# Editing a minibinder against a COQ10 START domain protein

The target, a coenzyme Q-binding protein COQ10 START domain-containing protein from Pseudomonadota: MARTIIEAERVLPYAPEDLCRLVGDVRVYPEFVPFLKRMRIIKEEPREHGGWQGVAEADVGWQAIKVTFATSVRCEPAKGEVEVALVKGPLHSLNNRWWFRPHEGGGAHVRYWIAYEFKNPLLQGAISANKDKLASKIMEAFEREAKRRLA

The starting design, a helical minibinder of 92 residues: SDQDFVDFLIPVLEPIIKSLRNLVKKAQGKPGFQKKMRNLIDQFVDQVRRLKAGENPSKQVAKSFRIMDVIAKEVMADPKLDKDLIDFQNNN

Predicted complex (target, then binder):
Amino acid sequence: MARTIIEAERVLPYAPEDLCRLVGDVRVYPEFVPFLKRMRIIKEEPREHGGWQGVAEADVGWQAIKVTFATSVRCEPAKGEVEVALVKGPLHSLNNRWWFRPHEGGGAHVRYWIAYEFKNPLLQGAISANKDKLASKIMEAFEREAKRRLA
Amino acid sequence: SDQDFVDFLIPVLEPIIKSLRNLVKKAQGKPGFQKKMRNLIDQFVDQVRRLKAGENPSKQVAKSFRIMDVIAKEVMADPKLDKDLIDFQNNN
């Protein structure tokens, strides 16, 4: 089966561990991630440096439209890594990884990678046709939140 | 905002229309299926048009996704047409 892959990179003027913790702080995503209505932590095990691993359930939607999915999450600020995988939802597969590395001259080099395949092939094709715009919209939301929280 | 969601969604939905019309053209020899699919596509186009016009956006979005789901199920039941849909999926 063919999955769609989106990759993006940024250099941001914040510490790698701080950015990693921000991305791993999924409870606050409904405050700034577009179309995310609710996030609930089902299982949570703390990890060092403010990290965690577990399972989160999200409602993505708009007005009366709602889609619920669940993911496993591993947030390791000590390693500058976040990993996400589908547990349940309207996809055949979903995997997401974030990498946060020290950047020469200060700040962090941020890499984002996501691979997905929706069960509905029309939806898969339509979203994939707009993947660069979607990637930009997501990265811009996190950049704005990073500025609000870390600057 | 509600408008930000609509502005994002329209360019997601519009490429589907062209692909569906091409898929129906390739379903020659299946006139009952073609008629059903043209009707569903016409409904989908009308929902997208109403969405662009600002008419009851929650209703238009919901119906657009329901029509899209019905179309996908009909196409996936036909291996020949499913190949064309997979090609659309893979080229985007």

The site has two largely hydrophobic parts. One comprises the target's strand residues W62 and I65 and its loop residue F35, covered by binder helices 1 and 3. The other is a helical stretch from target P121 to L134, including the exposed L122, which binder helices 1, 3 and 4 all reach.

All structures and outcomes here come from computation, not from laboratory measurement. Each round edits the best design so far, called the reference, and is compared with it. Edits always refer to binder residues.

## Round 1: F8Y + P57Y

F8Y + P57Y reduces predicted binding. In the reference, F8 in helix 1 lies against target F35 and L134, while P57 in helix 3 rests on target W62. The variant cannot be placed reliably, so its contacts are unknown. A hydroxyl at 8 may suit those nonpolar neighbours poorly, or tyrosine at 57 may crowd W62.

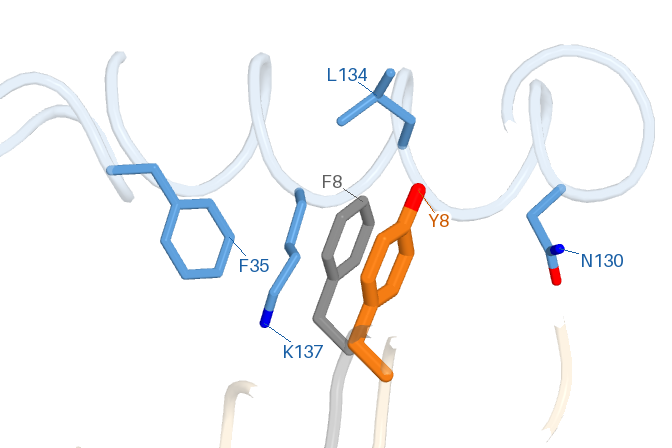
F8Y near target F35, N130, L134 and K137, with the old side chain gray, the new one orange and target residues blue. Each close-up shows one of several predicted models, with close polar atoms joined by dashes; a bond that most other predictions lack is treated as absent in the text.

## Round 2: L20W + N92L

With L20W + N92L, predicted binding is reduced. L20 in helix 1 normally meets target L122, and the terminal N92 lies over target G125, S128 and A129. No dependable arrangement emerges for the variant. Tryptophan may be too bulky beside L122, although the loss of the polar end residue could also matter.

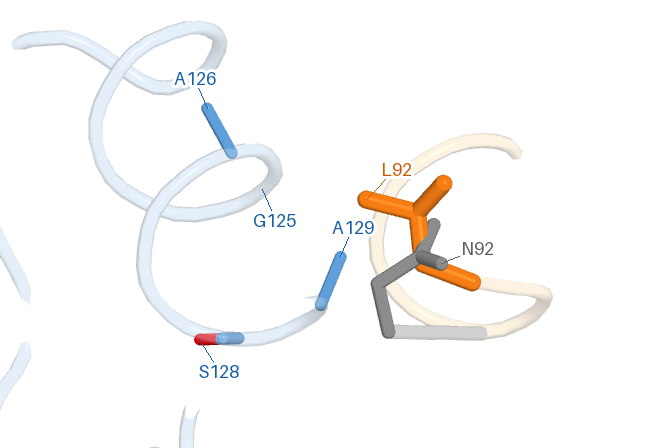
N92L beside target G125, A126, S128 and A129.

## Round 3: P11R + L20H

The pair P11R + L20H also reduces predicted binding. P11 in helix 1 makes a backbone hydrogen bond to target N130 in the reference, but the variant's position is uncertain. Arginine would bring positive charge near target K133, and histidine would set a polar ring against target L122. Either could be unfavorable.

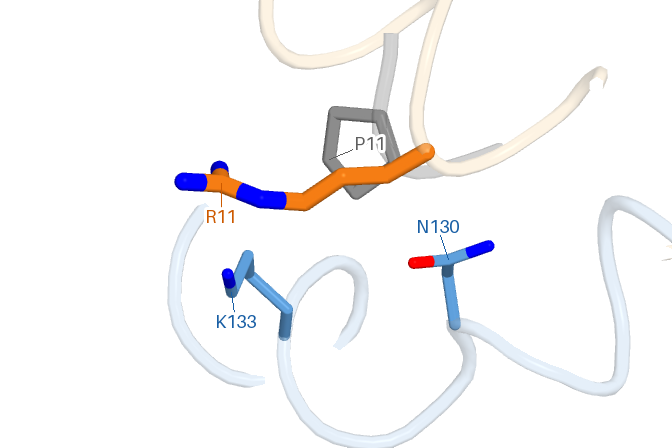
P11R with target N130 and K133.

## Round 4: D2S + D69L

Predicted binding is reduced by D2S + D69L. D2, at the start of helix 1, hydrogen-bonds to target W62 and Q63, whereas D69 in helix 3 only grazes target N120. The model finds no convincing complex. Serine may be too short to keep those bonds, and leucine offers no polar group to the amide of N120.

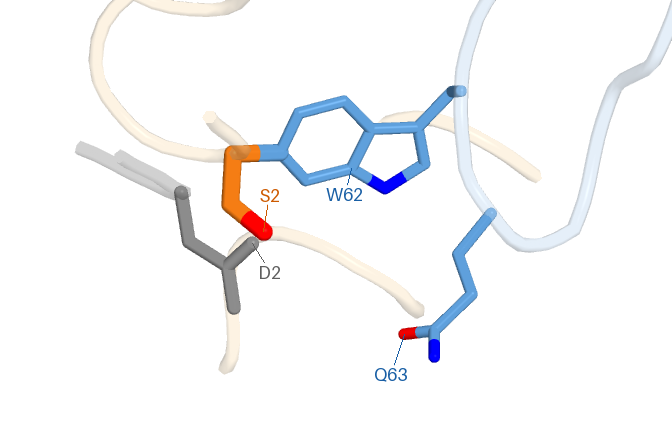
D2S next to target W62 and Q63.

## Round 5: F8M + V61A + M76F

Together, F8M + V61A + M76F reduce predicted binding. All three alter nonpolar contacts: F8 with target F35 and L134, V61 in helix 3 with target W62 and I65, and M76 in the same helix with target P121. Alanine could leave a gap and phenylalanine could crowd P121, but without a trustworthy structure the cause stays open.

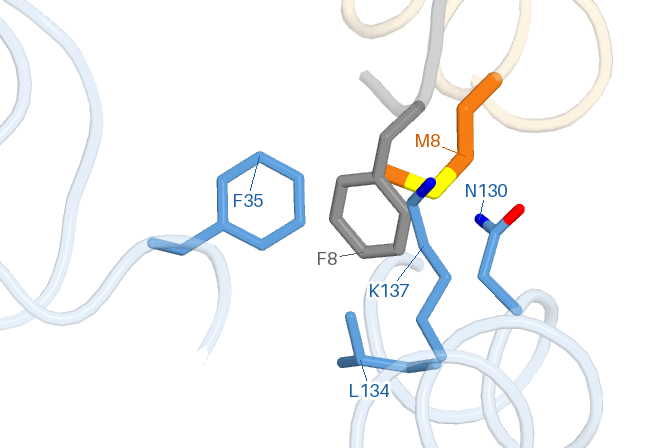
F8M among target F35, N130, L134 and K137.

## Round 6: S1T + A72L

S1T + A72L leaves predicted binding reduced, and the variant has no well-defined placement. The terminal S1 merely brushes target W62, while A72 in helix 3 sits against target L122. An alanine in direct contact often signals tight space, so leucine may push the helix away.

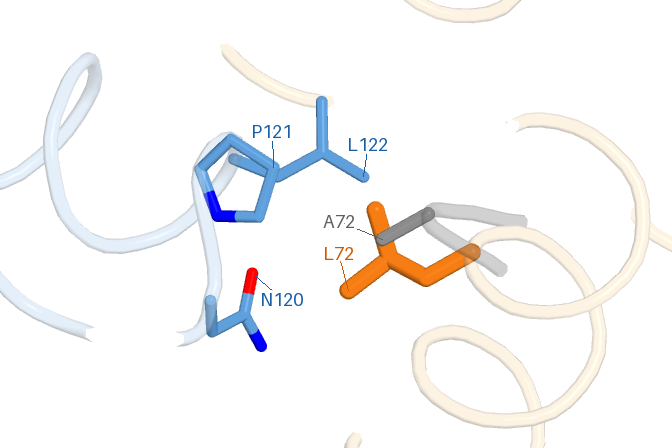
A72L facing target N120, P121 and L122.

## Round 7: L20D + N90Q

After L20D + N90Q, predicted binding is greatly reduced. N90 in helix 4 has only a glancing contact with target A2, and glutamine keeps its amide. Aspartate at 20 is the likelier cause, since a charge beside target L122 would lose water without gaining a partner. This remains an inference, as the variant's geometry is unresolved.

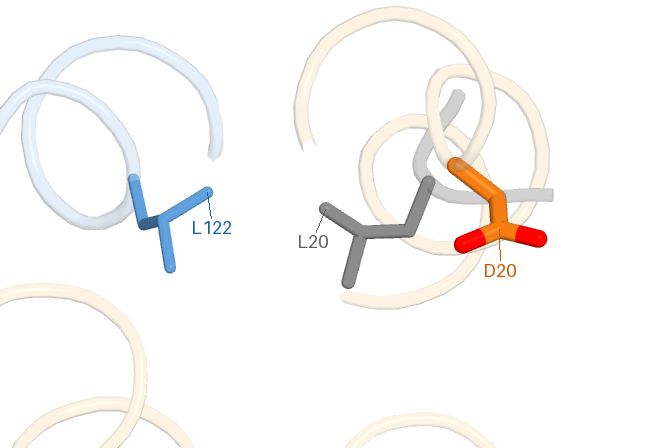
L20D beside target L122.

## Round 8: K59E + F88Y + Q89L

Predicted binding is essentially unchanged by K59E + F88Y + Q89L. Position 59 in helix 3 has no lasting target contact with either charge. In helix 4, Y88 loses the contact F88 had with target G125, and L89 moves onto G125 in place of Q89's contact with target Q124. Binder A72, D82 and I86 also come to lie against target P121. Gains and losses may cancel, and the starting design remains the reference.

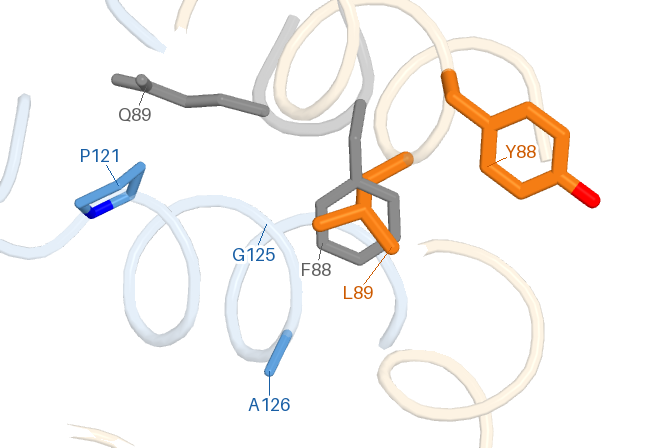
Q89L and F88Y with target P121, G125 and A126, the old binder superimposed on the new pose.

## Round 9: F8W + P15L + L20N

F8W + P15L + L20N likewise leaves predicted binding about unchanged. W8 trades target F35 and L134 for I127. L15 in helix 1 reaches target A126, where proline had no stable contact, while N20 scarcely meets target L122. Elsewhere, binder F65 gains target I65, binder Q89 shifts from Q124 to G125, and the P11–N130 and F88–G125 contacts disappear. A small, neutral polar residue at 20 seems tolerable, at least in this combination. The edits are not kept.

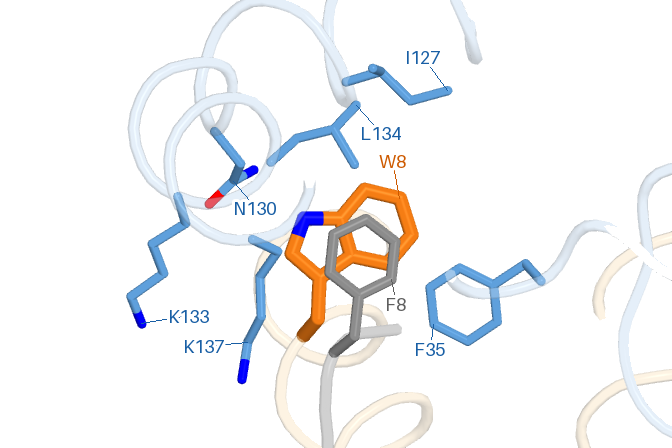
F8W amid target F35, I127, N130, K133, L134 and K137.

## Round 10: L20W + Q89N

For L20W + Q89N, predicted binding is reduced and the docking is uncertain. Asparagine shortens the side chain that lay against target Q124. Tryptophan again replaces the leucine on target L122, and its presence both here and in round 2 suggests too little room, although it is never tested alone.

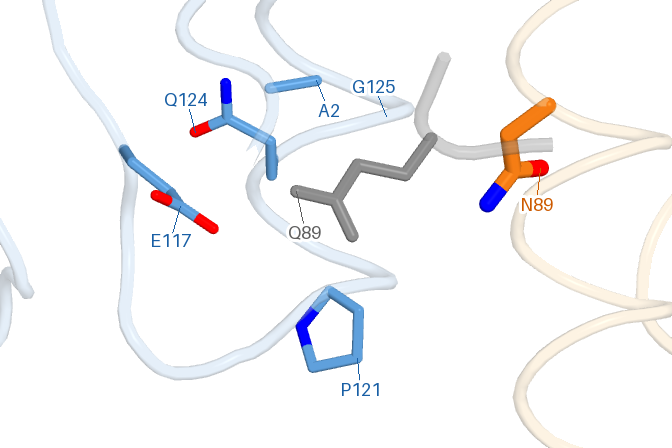
Q89N near target A2, E117, P121, Q124 and G125, the variant superimposed on the earlier design's pose.

## Round 11: D2S + M68W

Combining D2S + M68W reduces predicted binding. M68 in helix 3 fits against target L122 and L123, where a rigid indole may be too large. D2S could also contribute by giving up hydrogen bonds to target W62 and Q63, as suspected in round 4. No reliable model of the complex is available to separate these explanations.

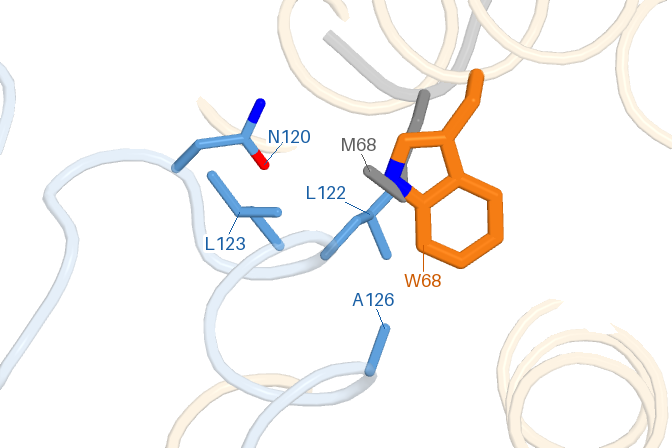
M68W with target N120, L122, L123 and A126.

## Round 12: P11D + P15E + Q89L

P11D + P15E + Q89L improves predicted binding. D11 forms a salt bridge with target K133, replacing the backbone hydrogen bond to N130. E15 lies along target A126 and A129, and L89 leaves Q124 for target M1 and G125. Binder F8 adds a contact with N130, while F88 loses G125.

The salt bridge is a plausible contributor and agrees with the reduction seen when arginine occupied position 11. Replacing both prolines may also steady helix 1, because proline lacks the backbone NH that helices use for hydrogen bonding. No edit is isolated, but all three pass into the new reference.

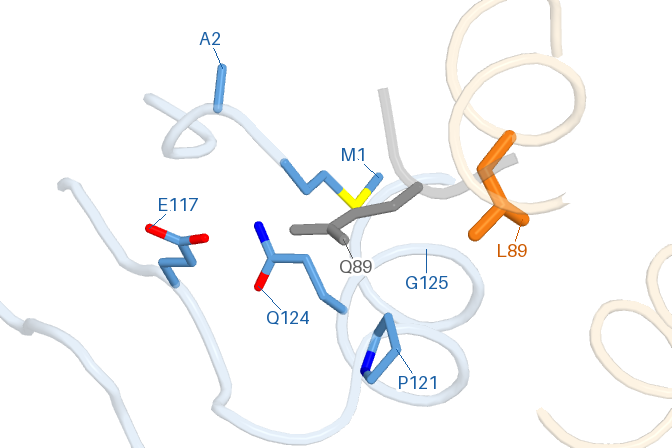
Q89L near target M1, A2, E117, P121, Q124 and G125.

## Round 13: F8N + L20T

With F8N + L20T, predicted binding is nearly unchanged. F8 was lying against target F35, N130 and L134, whereas N8 only skims F35, K133 and K137. T20 keeps just a faint contact with target L122. The contacts do not explain why these losses cost so little, but neither large hydrophobic side chain appears indispensable. The reference keeps F8 and L20.

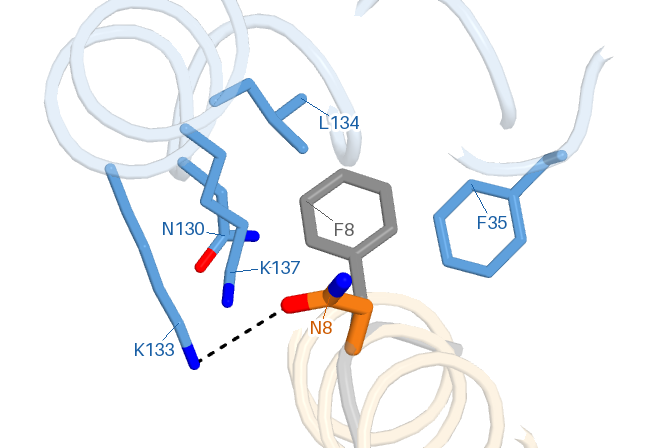
F8N with target F35, N130, K133, L134 and K137.

## Round 14: I16Q + N92D

Predicted binding is reduced with I16Q + N92D, and the variant finds no clear position on the target. I16 in helix 1 covers target L122 and A126, while N92 no longer has a persistent contact in the reference. A polar amide on that nonpolar patch is the more direct explanation, though an effect of the added terminal charge cannot be excluded.

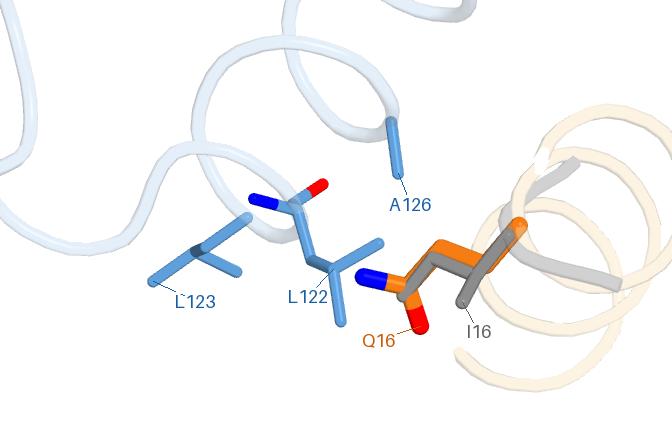
I16Q facing target L122, L123 and A126.

## Round 15: D4R + D82E

D4R + D82E greatly improves predicted binding. D4 in helix 1 was lightly touching target F35 and K137, and R4 now sits near target R144, a pairing of like charges that would normally repel. In helix 4, E82 loses the marginal contact that D82 had with target P121.

These local contacts do not account for the gain, which may instead come from a repositioning of helix 1. Binder D2 and F5 let go of target W62, F5 settles against target P34 and K137, and F8 adds K133. D2's bond to W62 is thus dispensable in this arrangement. Both edits join the reference.

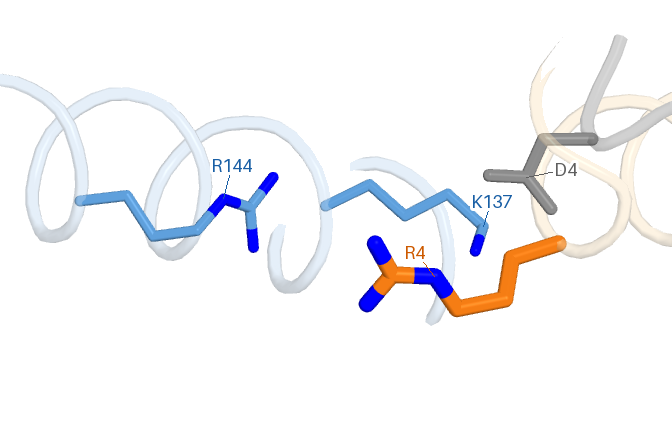
D4R near target K137 and R144.

## Round 16: A53N + M68S

With A53N + M68S, predicted binding is improved. Position 53 in helix 2 makes no regular target contact before or after. S68 gives up methionine's packing on target L122 and forms hydrogen bonds with target N120, including one through backbone. Binder V12 gains target N130, S58 gains F35 and K59 gains W62, while the L9–W62, S58–Q63 and L89–G125 contacts are lost.

A small polar residue may let helix 3 settle against N120, consistent with the reduction when tryptophan was at 68. An indirect effect of A53N remains possible, and both edits are kept.

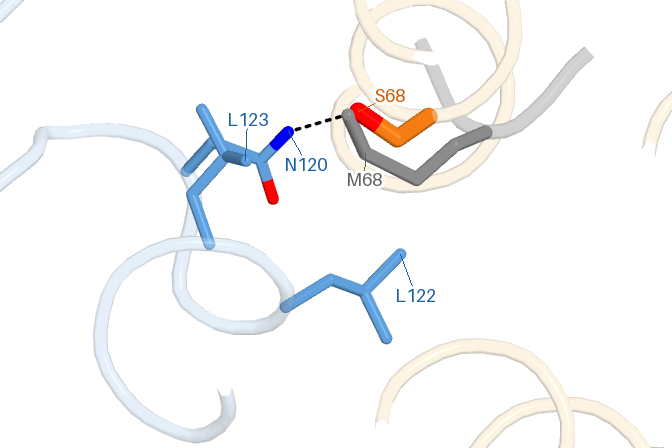
M68S beside target N120, L122 and L123.

## The final design

The best design overall is the variant from round 16: SDQRFVDFLIDVLEEIIKSLRNLVKKAQGKPGFQKKMRNLIDQFVDQVRRLKNGENPSKQVAKSFRISDVIAKEVMADPKLEKDLIDFLNNN

It carries D4R + P11D + P15E + A53N + M68S + D82E + Q89L. Its interface is modelled with confidence, and predicted binding is greatly improved over the start.

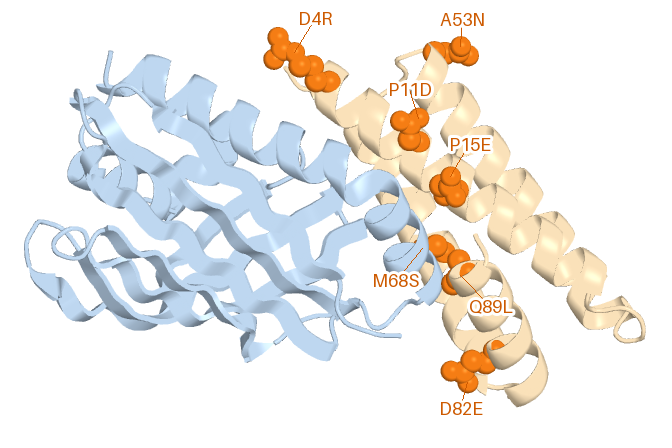
The whole final complex, with the target pale blue, the binder pale orange and side chains that differ from the start as orange spheres.

## What this target wants from a binder

The predictions favor nonpolar cover over the target's P121–L134 helical stretch. Binder I16, L20, I71 and L85 surround L122, V12 covers A126 and I127, F65 meets L123, and M76 and L89 rest on P121. At the other patch, binder F5 meets target P34, L9 and V61 meet F35, S58 and K59 meet W62, and A62 meets I65.

Beside this packing, the favored designs have an acid at binder position 11 for target K133, helix-compatible residues at 11 and 15, and a small hydrogen-bonding residue at 68, which works with D69 to engage target N120. R4 and E82 are favored as a pair, for reasons their own contacts leave unclear. Positions 8 and 20 accept some smaller polar residues without a predicted gain.

The predictions argue against an acid or bulky ring at 20, large side chains at 68 and 72, a positive charge at 11 and a polar residue at 16. Each of these was tested alongside other edits, so each caution is an inference.